# Side-chain preferences of a minibinder against a DUF3168 protein

The target was a DUF3168 domain-containing protein from Hafniaceae, possibly a single domain of the full protein. Its binding site combined β-strands with neighbouring loops, and its partner was a 63-residue minibinder.

Target sequence: MIEQAIKTELEALTGLPVYPLLLPADVVEGITYQCVSDPPLETGLVRTSVVRARFQIRIIILNDYTRLKTLDRQIWGKWQTIRHGFIADFPVQYVERGNLRETPTPQTSNQQLYDLLREYFITYVEVSP

Starting binder sequence: SIAAQARAAFEEERASLRRWFKRSGLTEAIYPFTAKDDDGEPRERMLVIHFRDDEFSYVLAQQ

Predicted complex (target, then binder):
Amino acid sequence: MIEQAIKTELEALTGLPVYPLLLPADVVEGITYQCVSDPPLETGLVRTSVVRARFQIRIIILNDYTRLKTLDRQIWGKWQTIRHGFIADFPVQYVERGNLRETPTPQTSNQQLYDLLREYFITYVEVSP
Amino acid sequence: SIAAQARAAFEEERASLRRWFKRSGLTEAIYPFTAKDDDGEPRERMLVIHFRDDEFSYVLAQQ
Repeated sequence: MIEQAIKTELEALTGLPVYPLLLPADVVEGITYQCVSDPPLETGLVRTSVVRARFQIRIIILNDYTRLKTLDRQIWGKWQTIRHGFIADFPVQYVERGNLRETPTPQTSNQQLYDLLREYFITYVEVSP
Repeated sequence: SIAAQARAAFEEERASLRRWFKRSGLTEAIYPFTAKDDDGEPRERMLVIHFRDDEFSYVLAQQ
């Protein structure tokens, strides 16, 4: 499953815990992923099993904005090289980088939580052999 | 010209596609490329590539 591959890949790249949708209550820093759409790739009259899925990757880091931006750059640094390659062990045809949103959390005590959302469009075969 | 550009695009990727198909076990891939129409305007085009019995076939997807 591509979601498991994304989890494995991002954990290896970043060293952070990675979860679907939300971080567990006891996890302060981490990464979440969410597939927000997976329409068939538009190929006109030619039929394929290929989808272009939109994933939202959220990075949450305490007190280190530079680390947040570095991690975002590192993910794209690897994924931009994919052309008929793999995310972990899952075959992927290519990855396109999408929107960026940084959400500042109101400061509490002496802690600043930084939240960066990056979208990726991941093209892969939906029905595996 | 479009046909020639499609063939050139495929030949550039042939070896890496063979390795990818063999490792993945998949039989179908999409390969986007930019080609110039008769008027010289660049357009995104797409190959649909099949790999079966260690042989390739491909078609230019139309929109």

The binder's helix lay against target His84, Gly85, Phe86 and Pro91. Its first strand ran past target Gln93 and Tyr94, and its other strands faced the target loop containing Leu41, Thr43, Val46 and Thr48.

All structures and effects on binding described here came from computation, not experiment. Each design was compared with the parent sequence, meaning the best one up to that point.

## The first strand and the helix

With methionine in place of Ile30 in the binder's first strand, predicted affinity for the target fell. Methionine kept the contacts with target Leu41 and Val50 and the backbone hydrogen bonds to His84 and Gln93, and also reached Thr43 and Thr48. However, binder Met46 lost target Leu41 and Thr43, and binder Val59 lost target Val46, suggesting that the longer chain displaced its neighbours. Ile30 was retained.

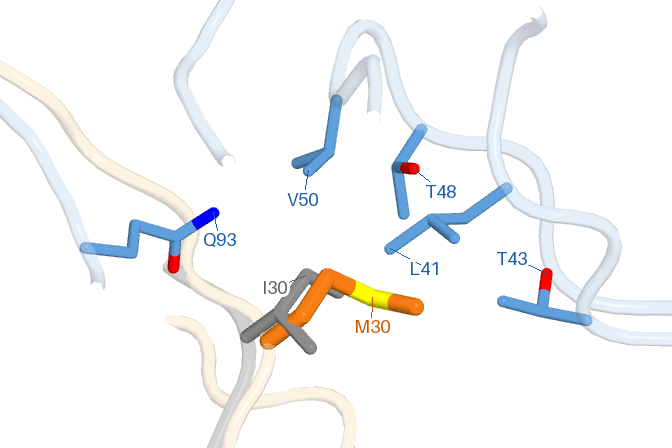
Methionine (orange) in place of binder Ile30 (gray), with target Leu41, Thr43, Thr48, Val50 and Gln93 in blue. In every panel, a dashed line is a polar contact in that particular model; the discussion ignores those that don't recur across predictions.

Versus the parent sequence, a design with glutamine in place of Ser24 was predicted to bind far worse. Both residues packed from the helix against target Phe86 and Pro91, but binder Leu26 lost contact with target Val125. A small side chain may be needed to let the helix sit close, and serine stayed.

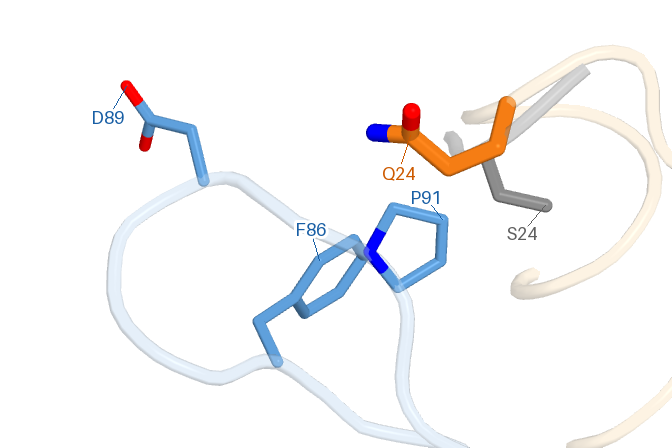
Glutamine in place of binder Ser24, with target Phe86, Asp89 and Pro91.

Applied together to the helix, phenylalanine in place of Leu17 and tyrosine in place of Arg23 disfavored modelled binding. Position 17 still touched target His84, and position 23 still touched target Phe86. The contacts did not explain the decline, and neither mutation was kept.

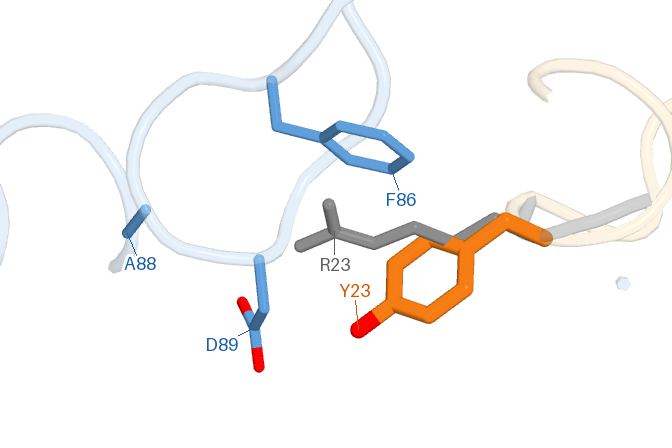
Tyrosine in place of binder Arg23, with target Phe86, Ala88 and Asp89.

For the design with proline in place of Ala29, computed affinity declined sharply. Alanine had only grazed target His84 and Gln93, whereas proline packed against Gln93. On either side, though, binder Glu28 lost its contact with target Thr48 and its hydrogen bond to Ser49, and binder Ile30 lost its backbone bond to target His84. Proline restricts the backbone and lacks an amide hydrogen, so it probably distorted the strand. Alanine remained.

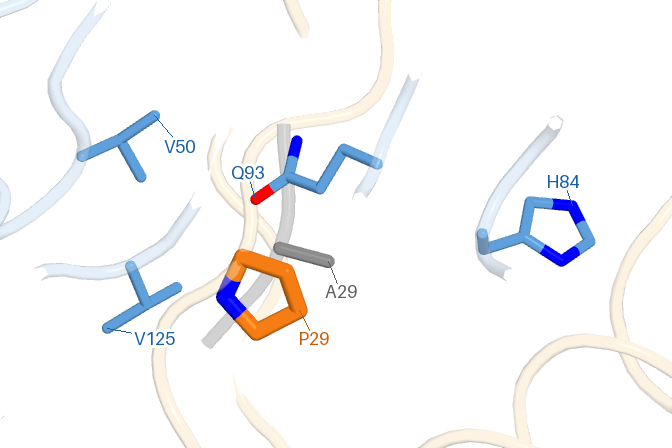
Proline in place of binder Ala29, with target Val50, His84, Gln93 and Val125.

Once the first strand carried tryptophan in place of Glu28 and glutamine in place of Tyr31, predicted affinity was essentially unchanged. Tryptophan kept target Thr48, added Val46, and exchanged the hydrogen bond to Ser49 for a backbone bond to Gln93. Glutamine kept target His84 but gave up Arg83. Gains and losses may have cancelled, and the pair was not carried forward.

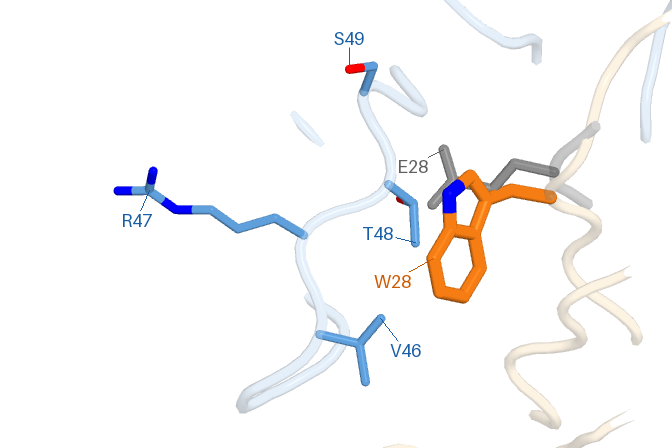
Tryptophan in place of binder Glu28, with target Val46, Arg47, Thr48 and Ser49.

When leucine was put in place of Tyr31, predicted affinity rose. Tyrosine had touched target Arg83 and His84 and hydrogen-bonded to Arg83. Leucine touched only His84, while binder Val48 gained target Thr43. The hydrogen bond thus appeared dispensable, and a compact nonpolar group may suit His84 better than tyrosine or glutamine does. Leu31 entered the parent sequence.

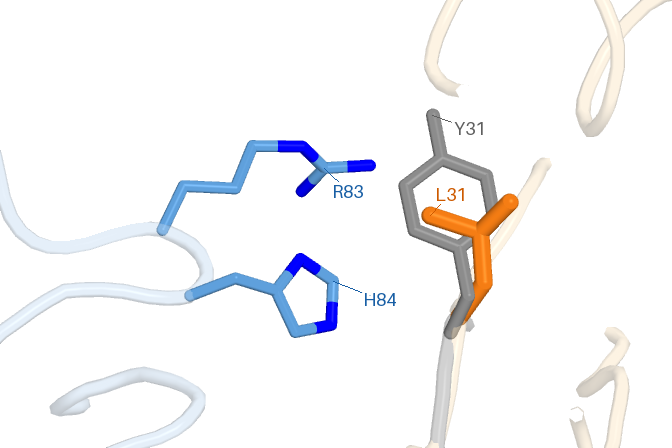
Leucine in place of binder Tyr31, with target Arg83 and His84.

## The binder loop beside target Pro91 and Val125

Compared with this new parent sequence, the design with tyrosine in place of Leu26 was expected to bind less well. The ring preserved leucine's packing against target Pro91 and Val125 and extended to Ser128 and Pro129. Chain ends are often mobile and may offer little, but the contacts alone did not account for the loss. Leucine was kept.

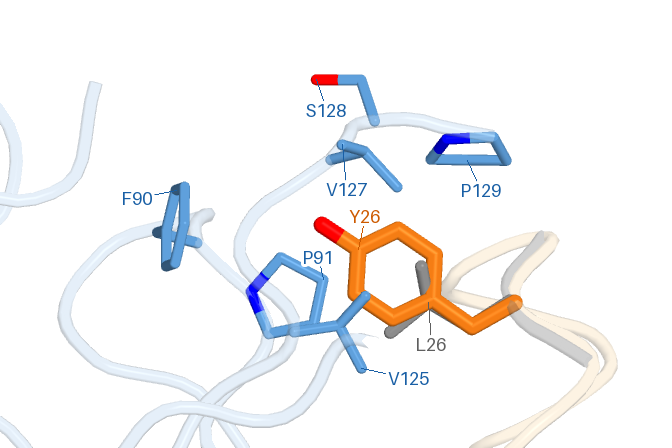
Tyrosine in place of binder Leu26, with target Pro91, Val125, Ser128 and Pro129.

## Around target His84, Phe86 and Gln93

Introduced into the parent sequence, tyrosine in place of Trp20 and valine in place of Ile30 favored predicted binding. On the helix, tyrosine still covered target His84, Gly85, Phe86 and Pro91, but hydrogen-bonded to Gln93 where tryptophan had bonded to the backbone of His84 and Gly85. Valine reproduced isoleucine's contacts. Binder Arg23 gained a salt bridge to target Asp89, while binder Pro32 lost a backbone bond to target Arg83. Both mutations were carried forward, and their contributions could not be separated.

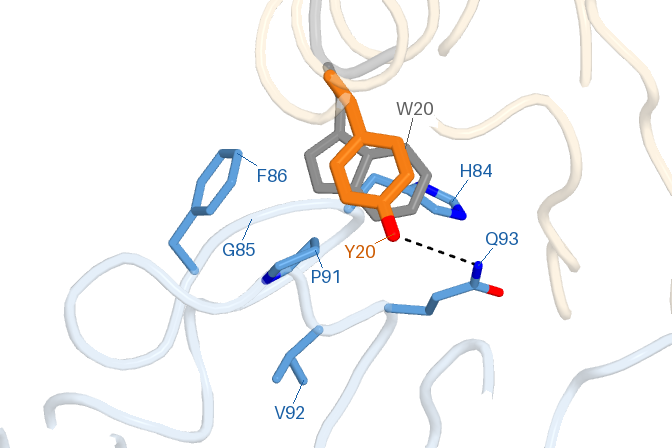
Tyrosine in place of binder Trp20, with target His84, Gly85, Phe86, Pro91 and Gln93.

For the design combining threonine in place of Leu17 with tyrosine in place of Arg23, modelled affinity dropped steeply. Threonine scarcely reached target His84, where leucine had packed, and tyrosine kept target Phe86 without the salt bridge to Asp89. Either loss, or threonine's low helix propensity, could have contributed. The pair was dropped.

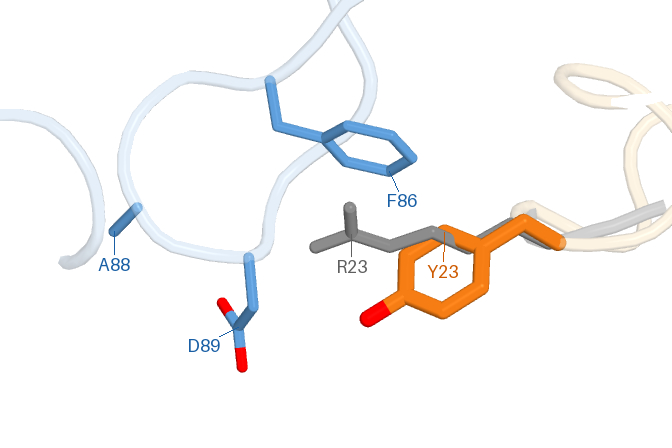
Tyrosine in place of binder Arg23, shown with target Phe86, Ala88 and Asp89.

Once methionine stood in place of Arg23, computed affinity was about the same. Methionine lay against target Phe86 as arginine had, although the salt bridge disappeared and binder Tyr20 lost its own contact with that ring. This suggested that the charge pair mattered little. Arginine stayed in the parent sequence.

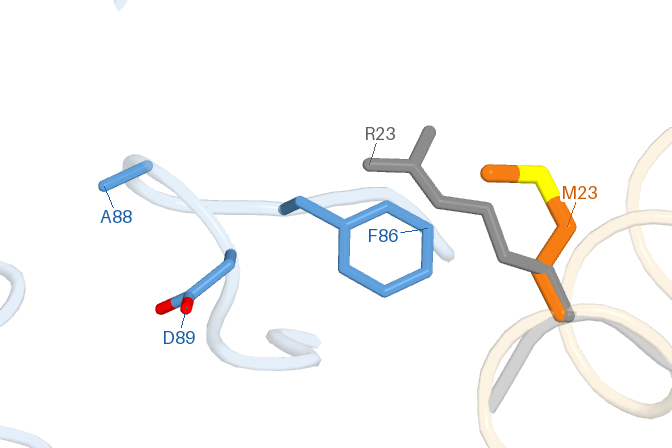
Methionine in place of binder Arg23, with target Phe86, Ala88 and Asp89.

Putting serine in place of Val30 lowered predicted affinity. Serine maintained the backbone bonds to target His84 and Gln93 and added a hydrogen bond to Gln93, but no longer packed against Leu41 and Val50. Binder Glu28 also lost a backbone bond to target Gln93. The new polar contact apparently could not replace nonpolar packing, and valine was retained.

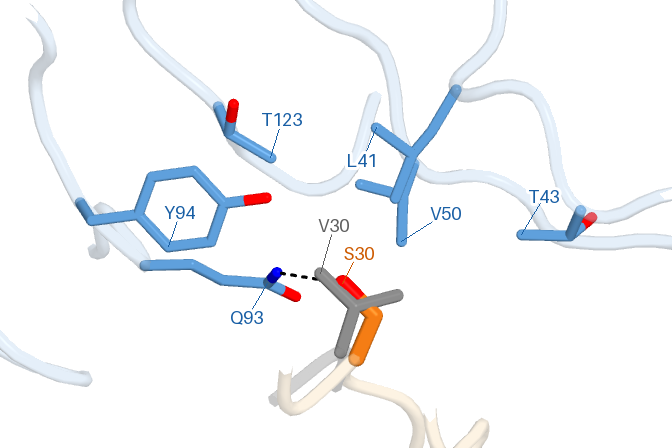
Serine in place of binder Val30, with target Leu41, Val50 and Gln93.

Relative to the parent sequence, histidine in place of Ser16 was predicted to strengthen binding. Serine had made no consistent contact from this helix position, whereas histidine hydrogen-bonded to the backbone of target Arg83 and His84, probably owing to its longer reach. Target Gln93 gained packing from binder Val30 and lost its backbone bond with binder Glu28. His16 was adopted.

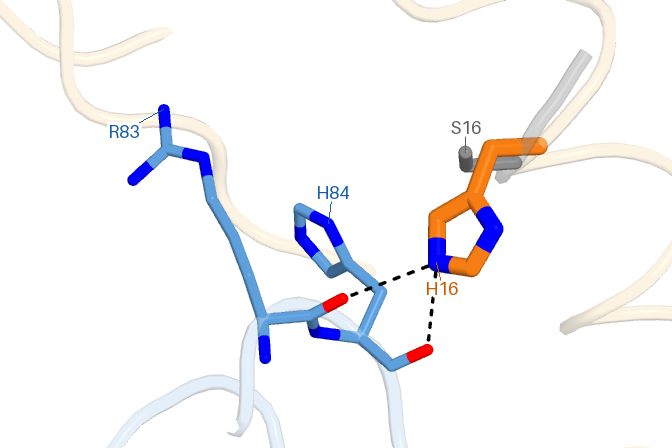
Histidine in place of binder Ser16, with target Arg83 and His84.

Applied to the updated parent sequence, lysine in place of Tyr20 strongly disfavored computed binding. Lysine touched target His84 and Pro91 and bonded to the backbone of Val92, but lacked tyrosine's contacts with Gly85, Phe86 and Gln93. Binder Leu31 also came away from target His84. A flexible, charged chain seemed a poor substitute for a broad ring, and tyrosine remained.

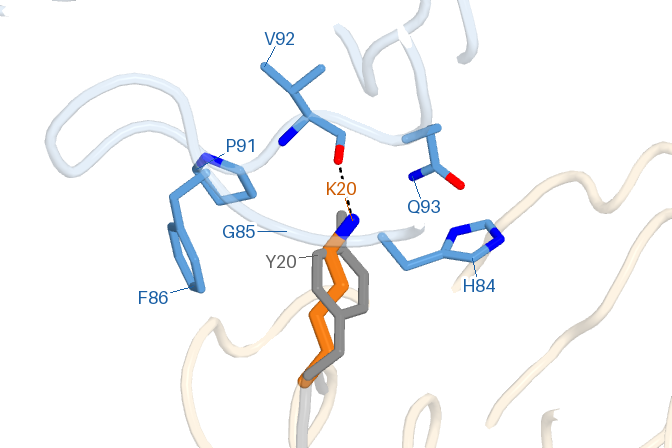
Lysine in place of binder Tyr20, with target His84, Phe86, Pro91, Val92 and Gln93.

## The helix face and the flanking loops and strand

For the design with arginine in place of Tyr20 and glutamate in place of Ala61, predicted affinity declined greatly. Arginine packed against target His84 and Phe86 and bonded to the His84 backbone, but lost Gly85, Pro91 and Gln93. Glutamate, in the binder's terminal loop, kept target Thr43 and added Val46 and a hydrogen bond to the Leu45 backbone. Given the lysine result, removal of the ring was the likelier cause, although the glutamate was not tested alone. Neither mutation was kept.

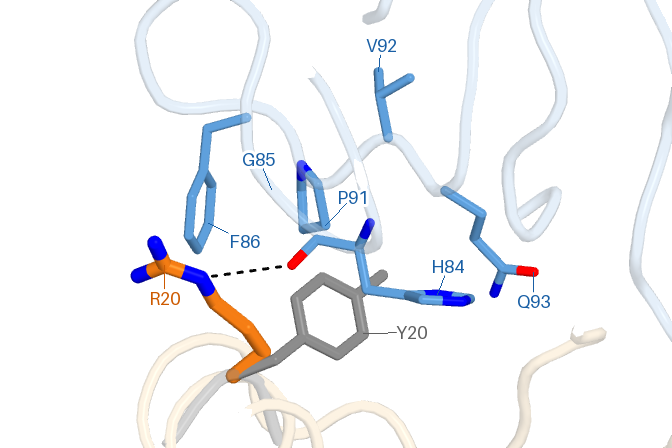
Arginine in place of binder Tyr20, with target His84, Gly85, Phe86, Pro91 and Gln93.

Once the helix held asparagine in place of Leu17 and glutamate in place of Tyr20, expected affinity was far lower. Asparagine replaced leucine's packing against target His84 with a hydrogen bond, and glutamate retained only His84 among tyrosine's partners. Binder Ser24 lost target Phe86, and binder Val30 and Leu31 lost their contacts with target His84. The more polar helix face probably covered this surface poorly, and the parent sequence stood.

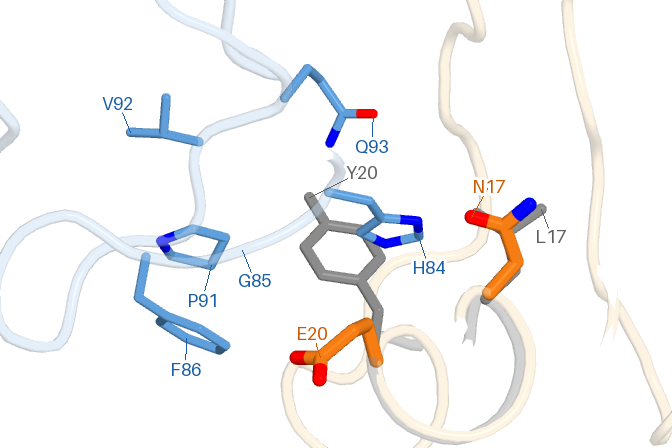
Glutamate in place of binder Tyr20 and asparagine in place of binder Leu17, with target His84, Phe86, Pro91 and Gln93.

With lysine in place of Arg23, modelled affinity held roughly level. Both side chains rested on target Phe86, and arginine no longer formed the Asp89 salt bridge in this parent sequence. As with methionine, a long aliphatic segment appeared sufficient. Arginine was retained.

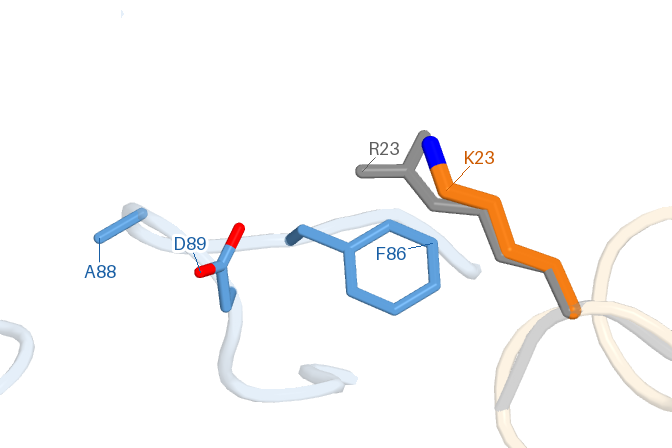
Lysine in place of binder Arg23, with target Phe86, Ala88 and Asp89.

Versus the parent sequence, a design with valine in place of Leu26 and leucine in place of Pro32 was predicted to bind about equally well. In the loop, valine kept target Val125 but lost Pro91. In the strand, leucine kept target Tyr94 and added a backbone hydrogen bond to it, plausibly through the amide hydrogen that proline lacks. The effects may have offset each other, and neither mutation was adopted.

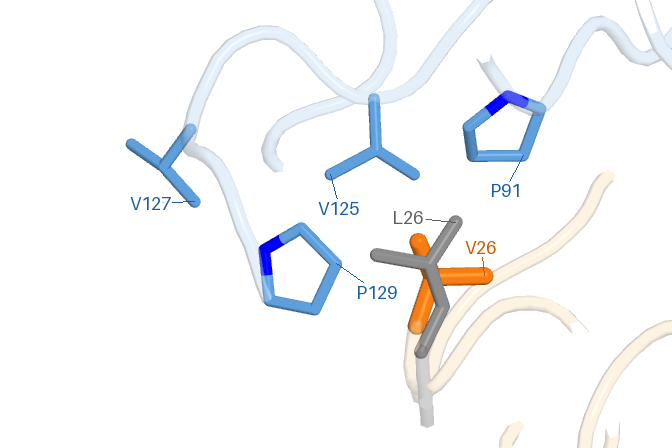
Valine in place of binder Leu26, with target Pro91, Val125, Val127 and Pro129.

## The whole interface

The best design carried histidine in place of Ser16, tyrosine in place of Trp20, valine in place of Ile30 and leucine in place of Tyr31. It was predicted to bind far better than the starting sequence, and its interface was modelled with confidence.

Final binder sequence: SIAAQARAAFEEERAHLRRYFKRSGLTEAVLPFTAKDDDGEPRERMLVIHFRDDEFSYVLAQQ

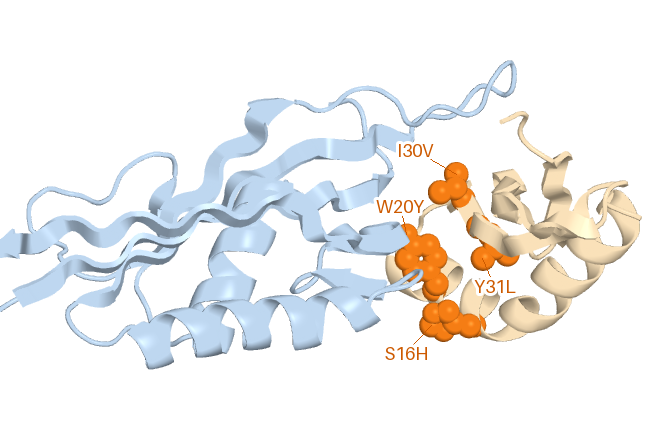
The final complex, with the target in pale blue, the binder in pale orange and side chains that differ from the start as orange spheres.

On the binder's helix, the predictions favored an aromatic ring at position 20, spanning target His84, Gly85, Phe86 and Pro91. Around it they favored histidine at 16 to reach the target backbone, leucine at 17 and a small serine at 24. Position 23 accepted arginine, lysine or methionine against target Phe86, whereas both designs containing tyrosine there fared worse, each alongside a mutation at 17.

On the binder's first strand, the predictions favored a branched nonpolar residue at 30, packed against target Leu41 and Val50 with its backbone bonded to His84 and Gln93. Leucine was preferred at 31, and an aliphatic residue suited loop position 26. They argued against charged residues at 20, glutamine at 24, tyrosine at 26, proline at 29, and methionine or serine at 30, even where these mutations added contacts of their own.